The target is an SMI1/KNR4 family protein from bacteria.

Target sequence: MRMNDLIQRVVRACPDRRNPDCASAAEVMRRLGVAPHCDMWMFYMAINGALPSVSGRLELLRIVGPGIPKIPDQAEYVWDRYELPANFLPLSSDEGEGMYLYDMSTEEVHDYCLARHDQFVTGQEQPRWERFHGFMMWYLGEASGT

Starting antibody Fv, with VH and VL each numbered sequentially: VH: QVQLQESGPGLVKPSETLSLTCTVSGFSVSDDFWHWVRQAPGKGLEWLGVIDPTGSTYYNTPFTSRLTISVDTSKNQFSLKLSSVTAADTAVYYCARLGGPDGSHWGQGTLVTVSS VL: EIVLTQSPDFQSVTPKEKVTITCRASQSIIWSLHWYQQKPDQSPKLLIKHAFFQASGIPSRFSGSGSGTDFTLTINSLEAEDAATYYCQQSYSYPYTFGQGTKLEIK

In silico complex, binder last:
Amino acid sequence: MRMNDLIQRVVRACPDRRNPDCASAAEVMRRLGVAPHCDMWMFYMAINGALPSVSGRLELLRIVGPGIPKIPDQAEYVWDRYELPANFLPLSSDEGEGMYLYDMSTEEVHDYCLARHDQFVTGQEQPRWERFHGFMMWYLGEASGT
Amino acid sequence: QVQLQESGPGLVKPSETLSLTCTVSGFSVSDDFWHWVRQAPGKGLEWLGVIDPTGSTYYNTPFTSRLTISVDTSKNQFSLKLSSVTAADTAVYYCARLGGPDGSHWGQGTLVTVSS
Amino acid sequence: EIVLTQSPDFQSVTPKEKVTITCRASQSIIWSLHWYQQKPDQSPKLLIKHAFFQASGIPSRFSGSGSGTDFTLTINSLEAEDAATYYCQQSYSYPYTFGQGTKLEIK
Repeated sequence: MRMNDLIQRVVRACPDRRNPDCASAAEVMRRLGVAPHCDMWMFYMAINGALPSVSGRLELLRIVGPGIPKIPDQAEYVWDRYELPANFLPLSSDEGEGMYLYDMSTEEVHDYCLARHDQFVTGQEQPRWERFHGFMMWYLGEASGT
Repeated sequence: QVQLQESGPGLVKPSETLSLTCTVSGFSVSDDFWHWVRQAPGKGLEWLGVIDPTGSTYYNTPFTSRLTISVDTSKNQFSLKLSSVTAADTAVYYCARLGGPDGSHWGQGTLVTVSS
Repeated sequence: EIVLTQSPDFQSVTPKEKVTITCRASQSIIWSLHWYQQKPDQSPKLLIKHAFFQASGIPSRFSGSGSGTDFTLTINSLEAEDAATYYCQQSYSYPYTFGQGTKLEIK
């Protein structure tokens, strides 16, 4: 399934989760260093996070608007609290000292937990999802695909 | 309010072990990253190492064989031991919380002189 | 190990002038770069975290910029109390490292 098809399915299922301000979302992502037209960029241009979670999955953060936490605010917090390099962006709040981390340098997604922090920062921890698209397929309860 | 305070002897003989303790108040020592940094007189800051919330440690390369950082949760303290000291280890030693949501926190620093 | 090189080592400045201090990393650290101020006989004080976020309680005249390998601390209108030594520090990878320091004096 292509990223655009996935986005359209989310918009149909959760129309109140549409991104209300694409220009602000683009500016936020530019400041964070998210590459234009990558899968993450395409998703957050259309969807403002906070999707209903599948059982046992953490809620995704918003990119814009008045609600908190948003990805930029949570990123600053996470870099401080967990002493993480700035290429990692949280896609979720930290619950049980775990979260989903997007690596802007590789476009991989990690299922981070503090208990394995040293393995994560030394590069011994493998990403759980090779791309943002695969993470979203998993998050939405779709079969893993291409 | 998080506060850190170093304690320990200010004078250590060459070849002996430098031992310092940092007392943490206003926060649990088991929940964060705790750093040791030193500054030789008239010199810059030198990072020594860190202990993370899981008890894993990372030491700066010149110190990997001589440095031990540990935590005592019952006293809410973390400690530095530096073995086989020389005059080159004379410095002000700081304990620090370098990261964290509310900024960095440093002890006041304690001068340790290595002299016969 | 990531080497941080500050420039200048020393600067004598007049109050109310704009001051710029630079830090260059030996490899990309993205924006995992922090700025500290240290006055004589005091502990370091965090000014700027993650290249451009002011620490709590820091005057607005302090700002940071840059990413990758080249970073700048700016003091837009120097005050007498800003006389100190300034250090950059990276948190991109262990071992953490500091720049050699920039000493700022008032004329």

All structures and binding effects described here come from computer predictions, and none has been measured.

If I introduce VL Y94F, does predicted binding go down?

Yes, it drops relative to the starting design, which serves as the reference until a design improves on it. VL Y94, in CDR-L3, only grazes target E83, H117 and V121, yet with phenylalanine there the antibody cannot be confidently placed on the target. The mutation removes just a hydroxyl, so a polar ring tip may suit this spot, though such light contacts do not establish the cause.

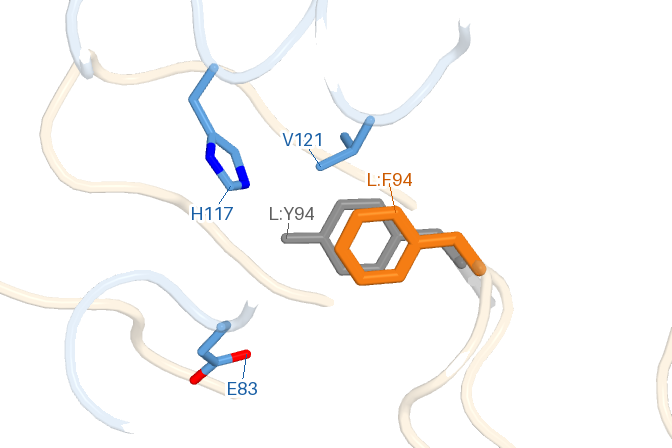
VL Y94F is shown with the old side chain in gray, the new one in orange, and target E83, H117 and V121 in blue. The close-ups each come from a single predicted structure, whose polar contacts are dashed; a bond that most other predictions lack is treated as absent in the text.

True or false: the VL Y96H design is predicted to bind less tightly than the reference.

True, its modelled binding is weaker, and the tyrosine stays. VL Y96, also in CDR-L3, brushes against target E83, whereas the histidine design yields no reliable binding pose. The smaller ring may support the loop less well, but that faint contact explains little by itself.

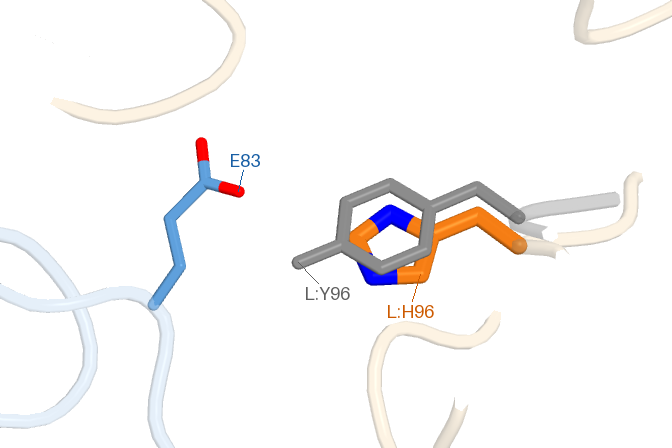
VL Y96H is shown beside target E83.

Following VH H35Y, how does predicted binding compare with the reference?

It is worse, so the mutation is dropped. VH H35, in CDR-H1, forms a hydrogen bond to target E83, and with tyrosine the arrangement of the complex becomes uncertain. Tyrosine can also donate a hydrogen bond, but it is longer and probably cannot present its hydroxyl where the carboxylate meets the histidine.

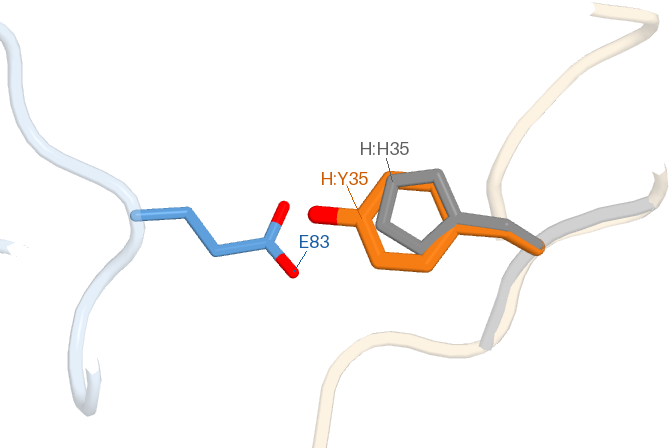
VH H35Y is overlaid on the reference pose, next to target E83.

Does introducing VH F33K lower the expected binding?

Yes, it falls, and the reference is unchanged. In CDR-H1, VH F33 rests against target Y82, E83 and H117. Lysine might seem a natural partner for the glutamate, but this design has no dependable pose. A flexible, charged chain is likely a poor substitute for a flat, nonpolar ring fitted against the target's own rings.

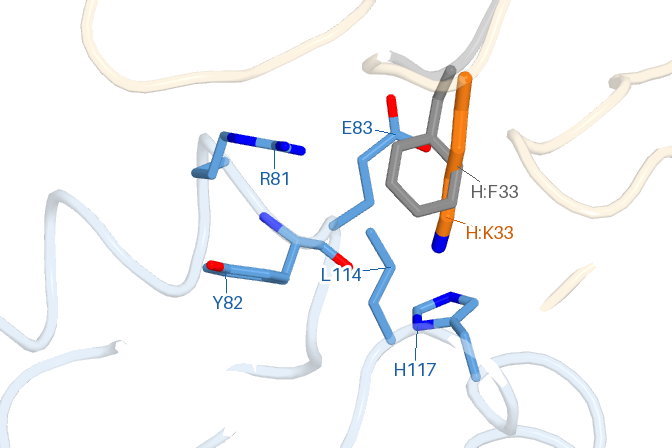
VH F33K is laid onto the reference pose among target R81, Y82, E83, L114 and H117.

True or false: VL S32L weakens predicted binding relative to the reference.

True, the design is expected to bind less tightly, and serine is retained. VL S32, in CDR-L1, makes a hydrogen bond to the backbone of target A86. The leucine design gives no trustworthy model of the complex. Its side chain cannot form that bond and may be too bulky to sit so near the target's main chain.

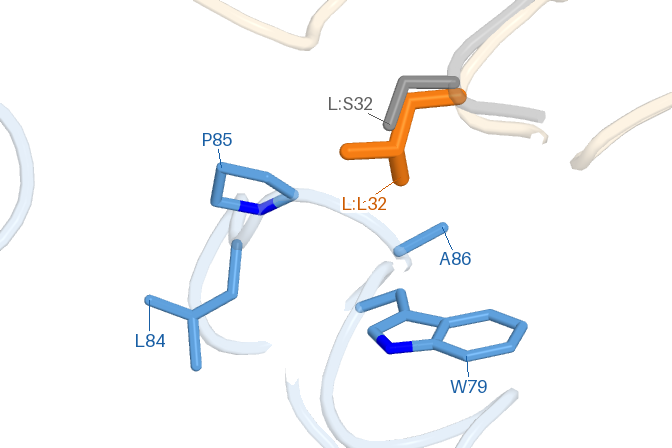
VL S32L is superimposed on the reference pose with target W79, L84, P85 and A86.

After VL Y92R, how does the design's modelled binding compare with the reference?

It is weaker, and the mutation is set aside. VL Y92, in CDR-L3, lies against target P85, while the arginine design has no well-defined position on the target. Aromatic rings pair favorably with proline rings, and arginine probably supplies a less suitable surface.

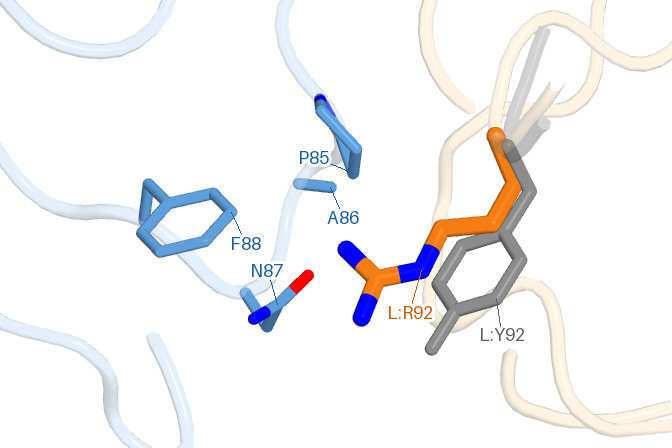
VL Y92R is placed on the reference pose near target P85, A86, N87 and F88.

If I make VH F33Y, does predicted binding fall?

Yes, it drops, so the starting design remains the reference. The phenylalanine's contacts with target Y82, E83 and H117 give way to an uncertain pose, although only a hydroxyl has been added. Taken with the lysine result, this suggests a snug site that suits a plain nonpolar ring and accommodates a polar tip poorly.

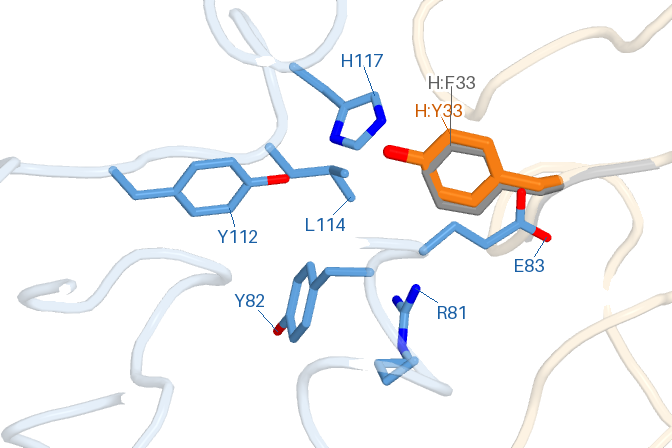
VH F33Y is overlaid on the reference pose with target R81, Y82, E83, Y112, L114 and H117.

True or false: the VL I30F design is expected to bind less tightly than the reference.

False; it is predicted to bind far more tightly and becomes the new reference. VL I30, in CDR-L1, touches only target N87. Phenylalanine keeps that contact and also reaches target A86, M104 and S105, although neighboring VL W31 loses its contact with target A86 in this comparison. The larger ring appears to bridge two loop segments of the target, covering surface that isoleucine cannot reach.

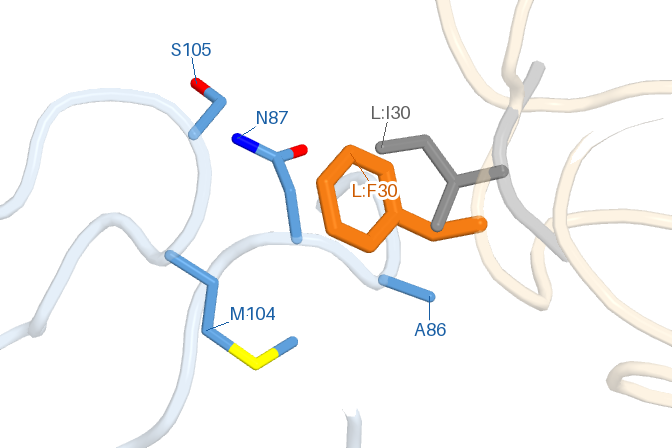
VL I30F is shown with target A86, N87, M104 and S105.

With VH T54S added, how does predicted binding compare with the new reference?

It is better, and this design becomes the reference, carrying VL I30F as well. At this CDR-H2 position, threonine and serine both sit against target A115, so the contacts do not explain the gain. Losing the methyl group while keeping the hydroxyl may let the loop settle more comfortably.

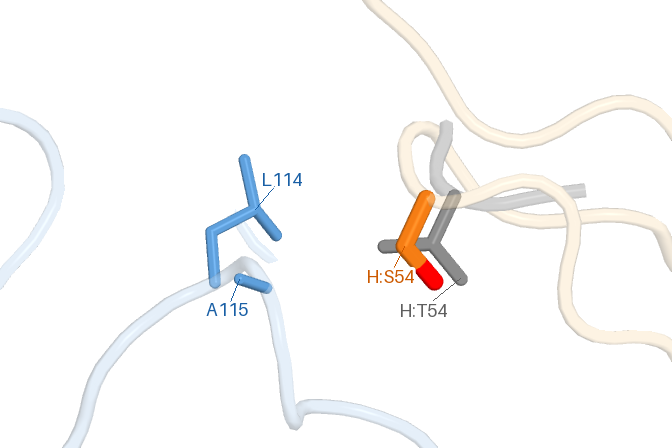
VH T54S is shown beside target L114 and A115.

If I introduce VH G99V, does modelled binding go down?

No, it holds about steady, and the reference keeps its glycine. VH G99, in CDR-H3, hardly reaches target D80 and E83, whereas valine packs against both. Elsewhere, VH P101 gains contacts with target Y77 and R81, VL W31 meets target M104, and VH D32 no longer lies close to the like-charged target E83. VL Y92, however, loses touch with target N87. The added packing brings no clear net benefit, perhaps because covering acidic groups with a nonpolar side chain has a cost of its own.

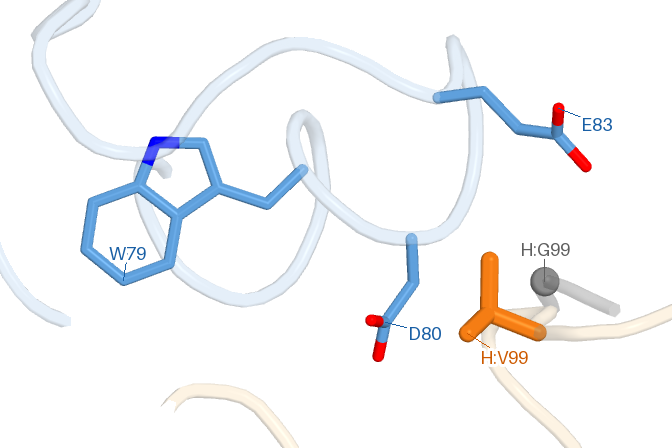
VH G99V is shown with target W79, D80 and E83.

True or false: VH D52E leaves predicted binding weaker than in the reference.

True, it is computed to be far weaker, and aspartate stays. VH D52, in CDR-H2, makes only glancing contact with target H117 and D118. The longer glutamate presses against both and forms a hydrogen bond to the backbone of target D118, but it also brings its negative charge close to that residue's carboxylate. VL Y92 loses its contact with target N87 as well. Repulsion between the acids probably outweighs the new packing and hydrogen bond.

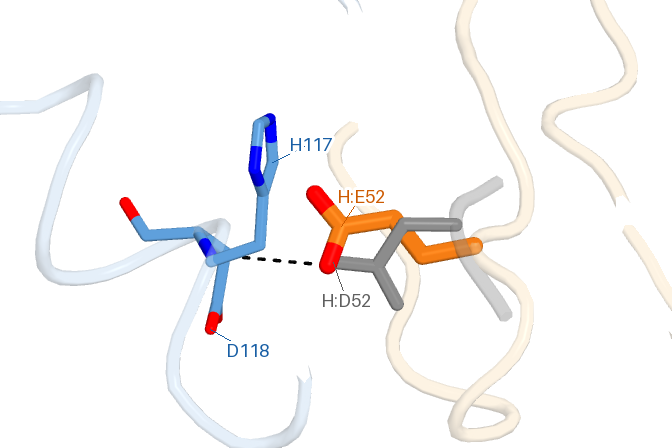
VH D52E is shown next to target H117 and D118.

Following VL W31L, how does expected binding compare with the reference?

It is better, so the mutation joins VL I30F and VH T54S in a new reference. Beforehand, VL W31 in CDR-L1 lies against target L32, G33 and A86, the last a contact that varies between models. Leucine rests on target W79 instead. VL F52 gains a contact with target R31, and VL K49 recovers a salt bridge to target E76 that is also seen in the starting design, while VH S54 loses contact with target A115. The smaller hydrophobic side chain may let VL seat itself better against the target's helices.

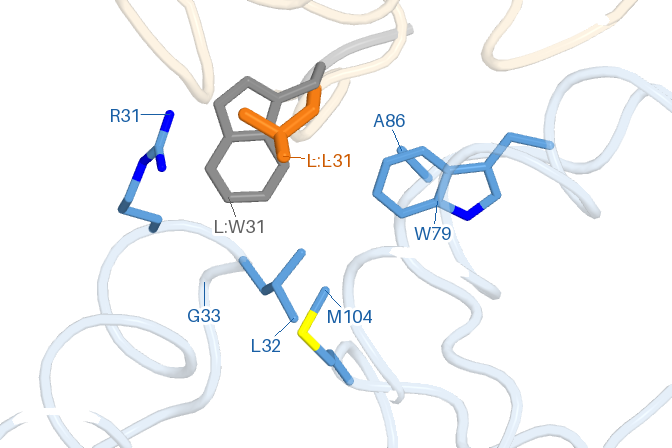
VL W31L is shown among target R31, L32, G33, W79, A86 and M104.

Does predicted binding go down if I bring in VL K49H?

Yes, it drops sharply, and lysine is kept. Though a framework residue, VL K49 lies against target E76 and D80 and forms salt bridges with both. With histidine, no convincing pose emerges. Histidine is shorter and mostly uncharged at neutral pH, so it probably lacks both the reach and the charge to engage this acidic face of the helix.

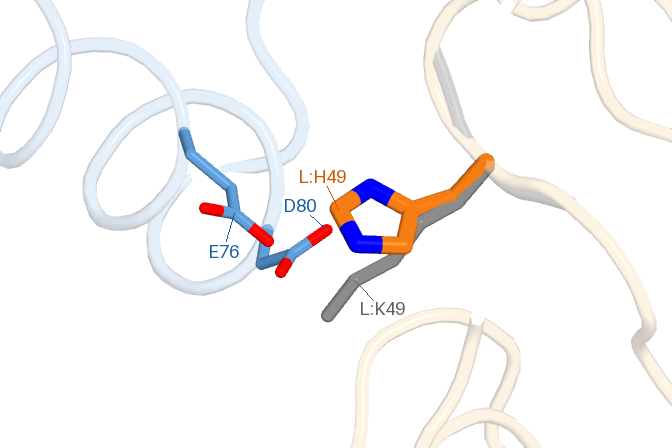
VL K49H is laid onto the reference pose beside target E76 and D80.

True or false: the VL F52Y design is modelled as binding less tightly than the reference.

False; predicted binding is roughly equal, and the reference stands. VL F52, in CDR-L2, leans on target R31, while tyrosine makes no consistent contact with the target. Since the contact disappears with little effect, it probably contributes little.

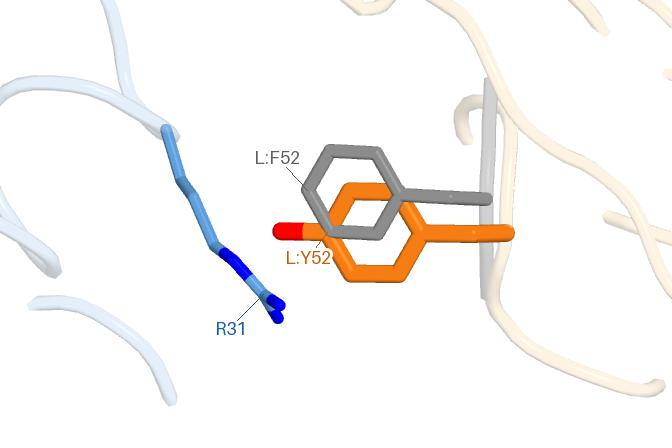
VL F52Y is shown with target R31.

Which design comes out best overall?

The one combining VL I30F, VH T54S and VL W31L. It is predicted to bind far better than the starting design, and its interface is modelled with confidence.

Its sequence is: VH: QVQLQESGPGLVKPSETLSLTCTVSGFSVSDDFWHWVRQAPGKGLEWLGVIDPSGSTYYNTPFTSRLTISVDTSKNQFSLKLSSVTAADTAVYYCARLGGPDGSHWGQGTLVTVSS VL: EIVLTQSPDFQSVTPKEKVTITCRASQSIFLSLHWYQQKPDQSPKLLIKHAFFQASGIPSRFSGSGSGTDFTLTINSLEAEDAATYYCQQSYSYPYTFGQGTKLEIK

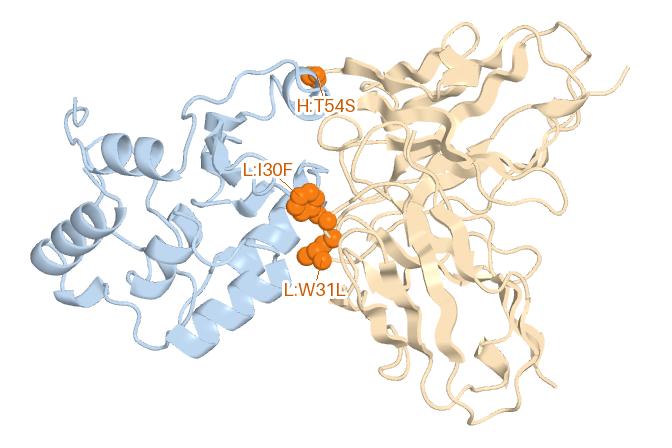
The whole final complex is shown with the target in pale blue, the antibody in pale orange, and the side chains that differ from the start as orange spheres.

What does this target want from a binder?

On VL, the predictions favor well-sized hydrophobic side chains in CDR-L1: an aromatic ring at VL 30 to span target A86, N87, M104 and S105, and leucine over tryptophan at VL 31, against target W79. They also favor a small hydrogen-bonding residue at VL 32 for the backbone of target A86, an aromatic ring at VL 92 on target P85, and a long, positive side chain at VL 49 for target E76 and D80. VL H50 and VL F53 contact that same acidic helix, though neither is varied here.

On VH, the predictions favor phenylalanine at VH 33 against target Y82, E83, L114 and H117, histidine at VH 35 to hydrogen-bond with target E83, and serine over threonine at VH 54.

They argue against extending a negative charge from VH 52 toward target D118, placing a polar or charged tip at VH 33, adding bulk at VH 35 or VL 32, and giving up the charge at VL 49. They also favor keeping VL Y94 and VL Y96, however lightly these touch the target. More contact alone, as at VH 99, does not ensure stronger predicted binding.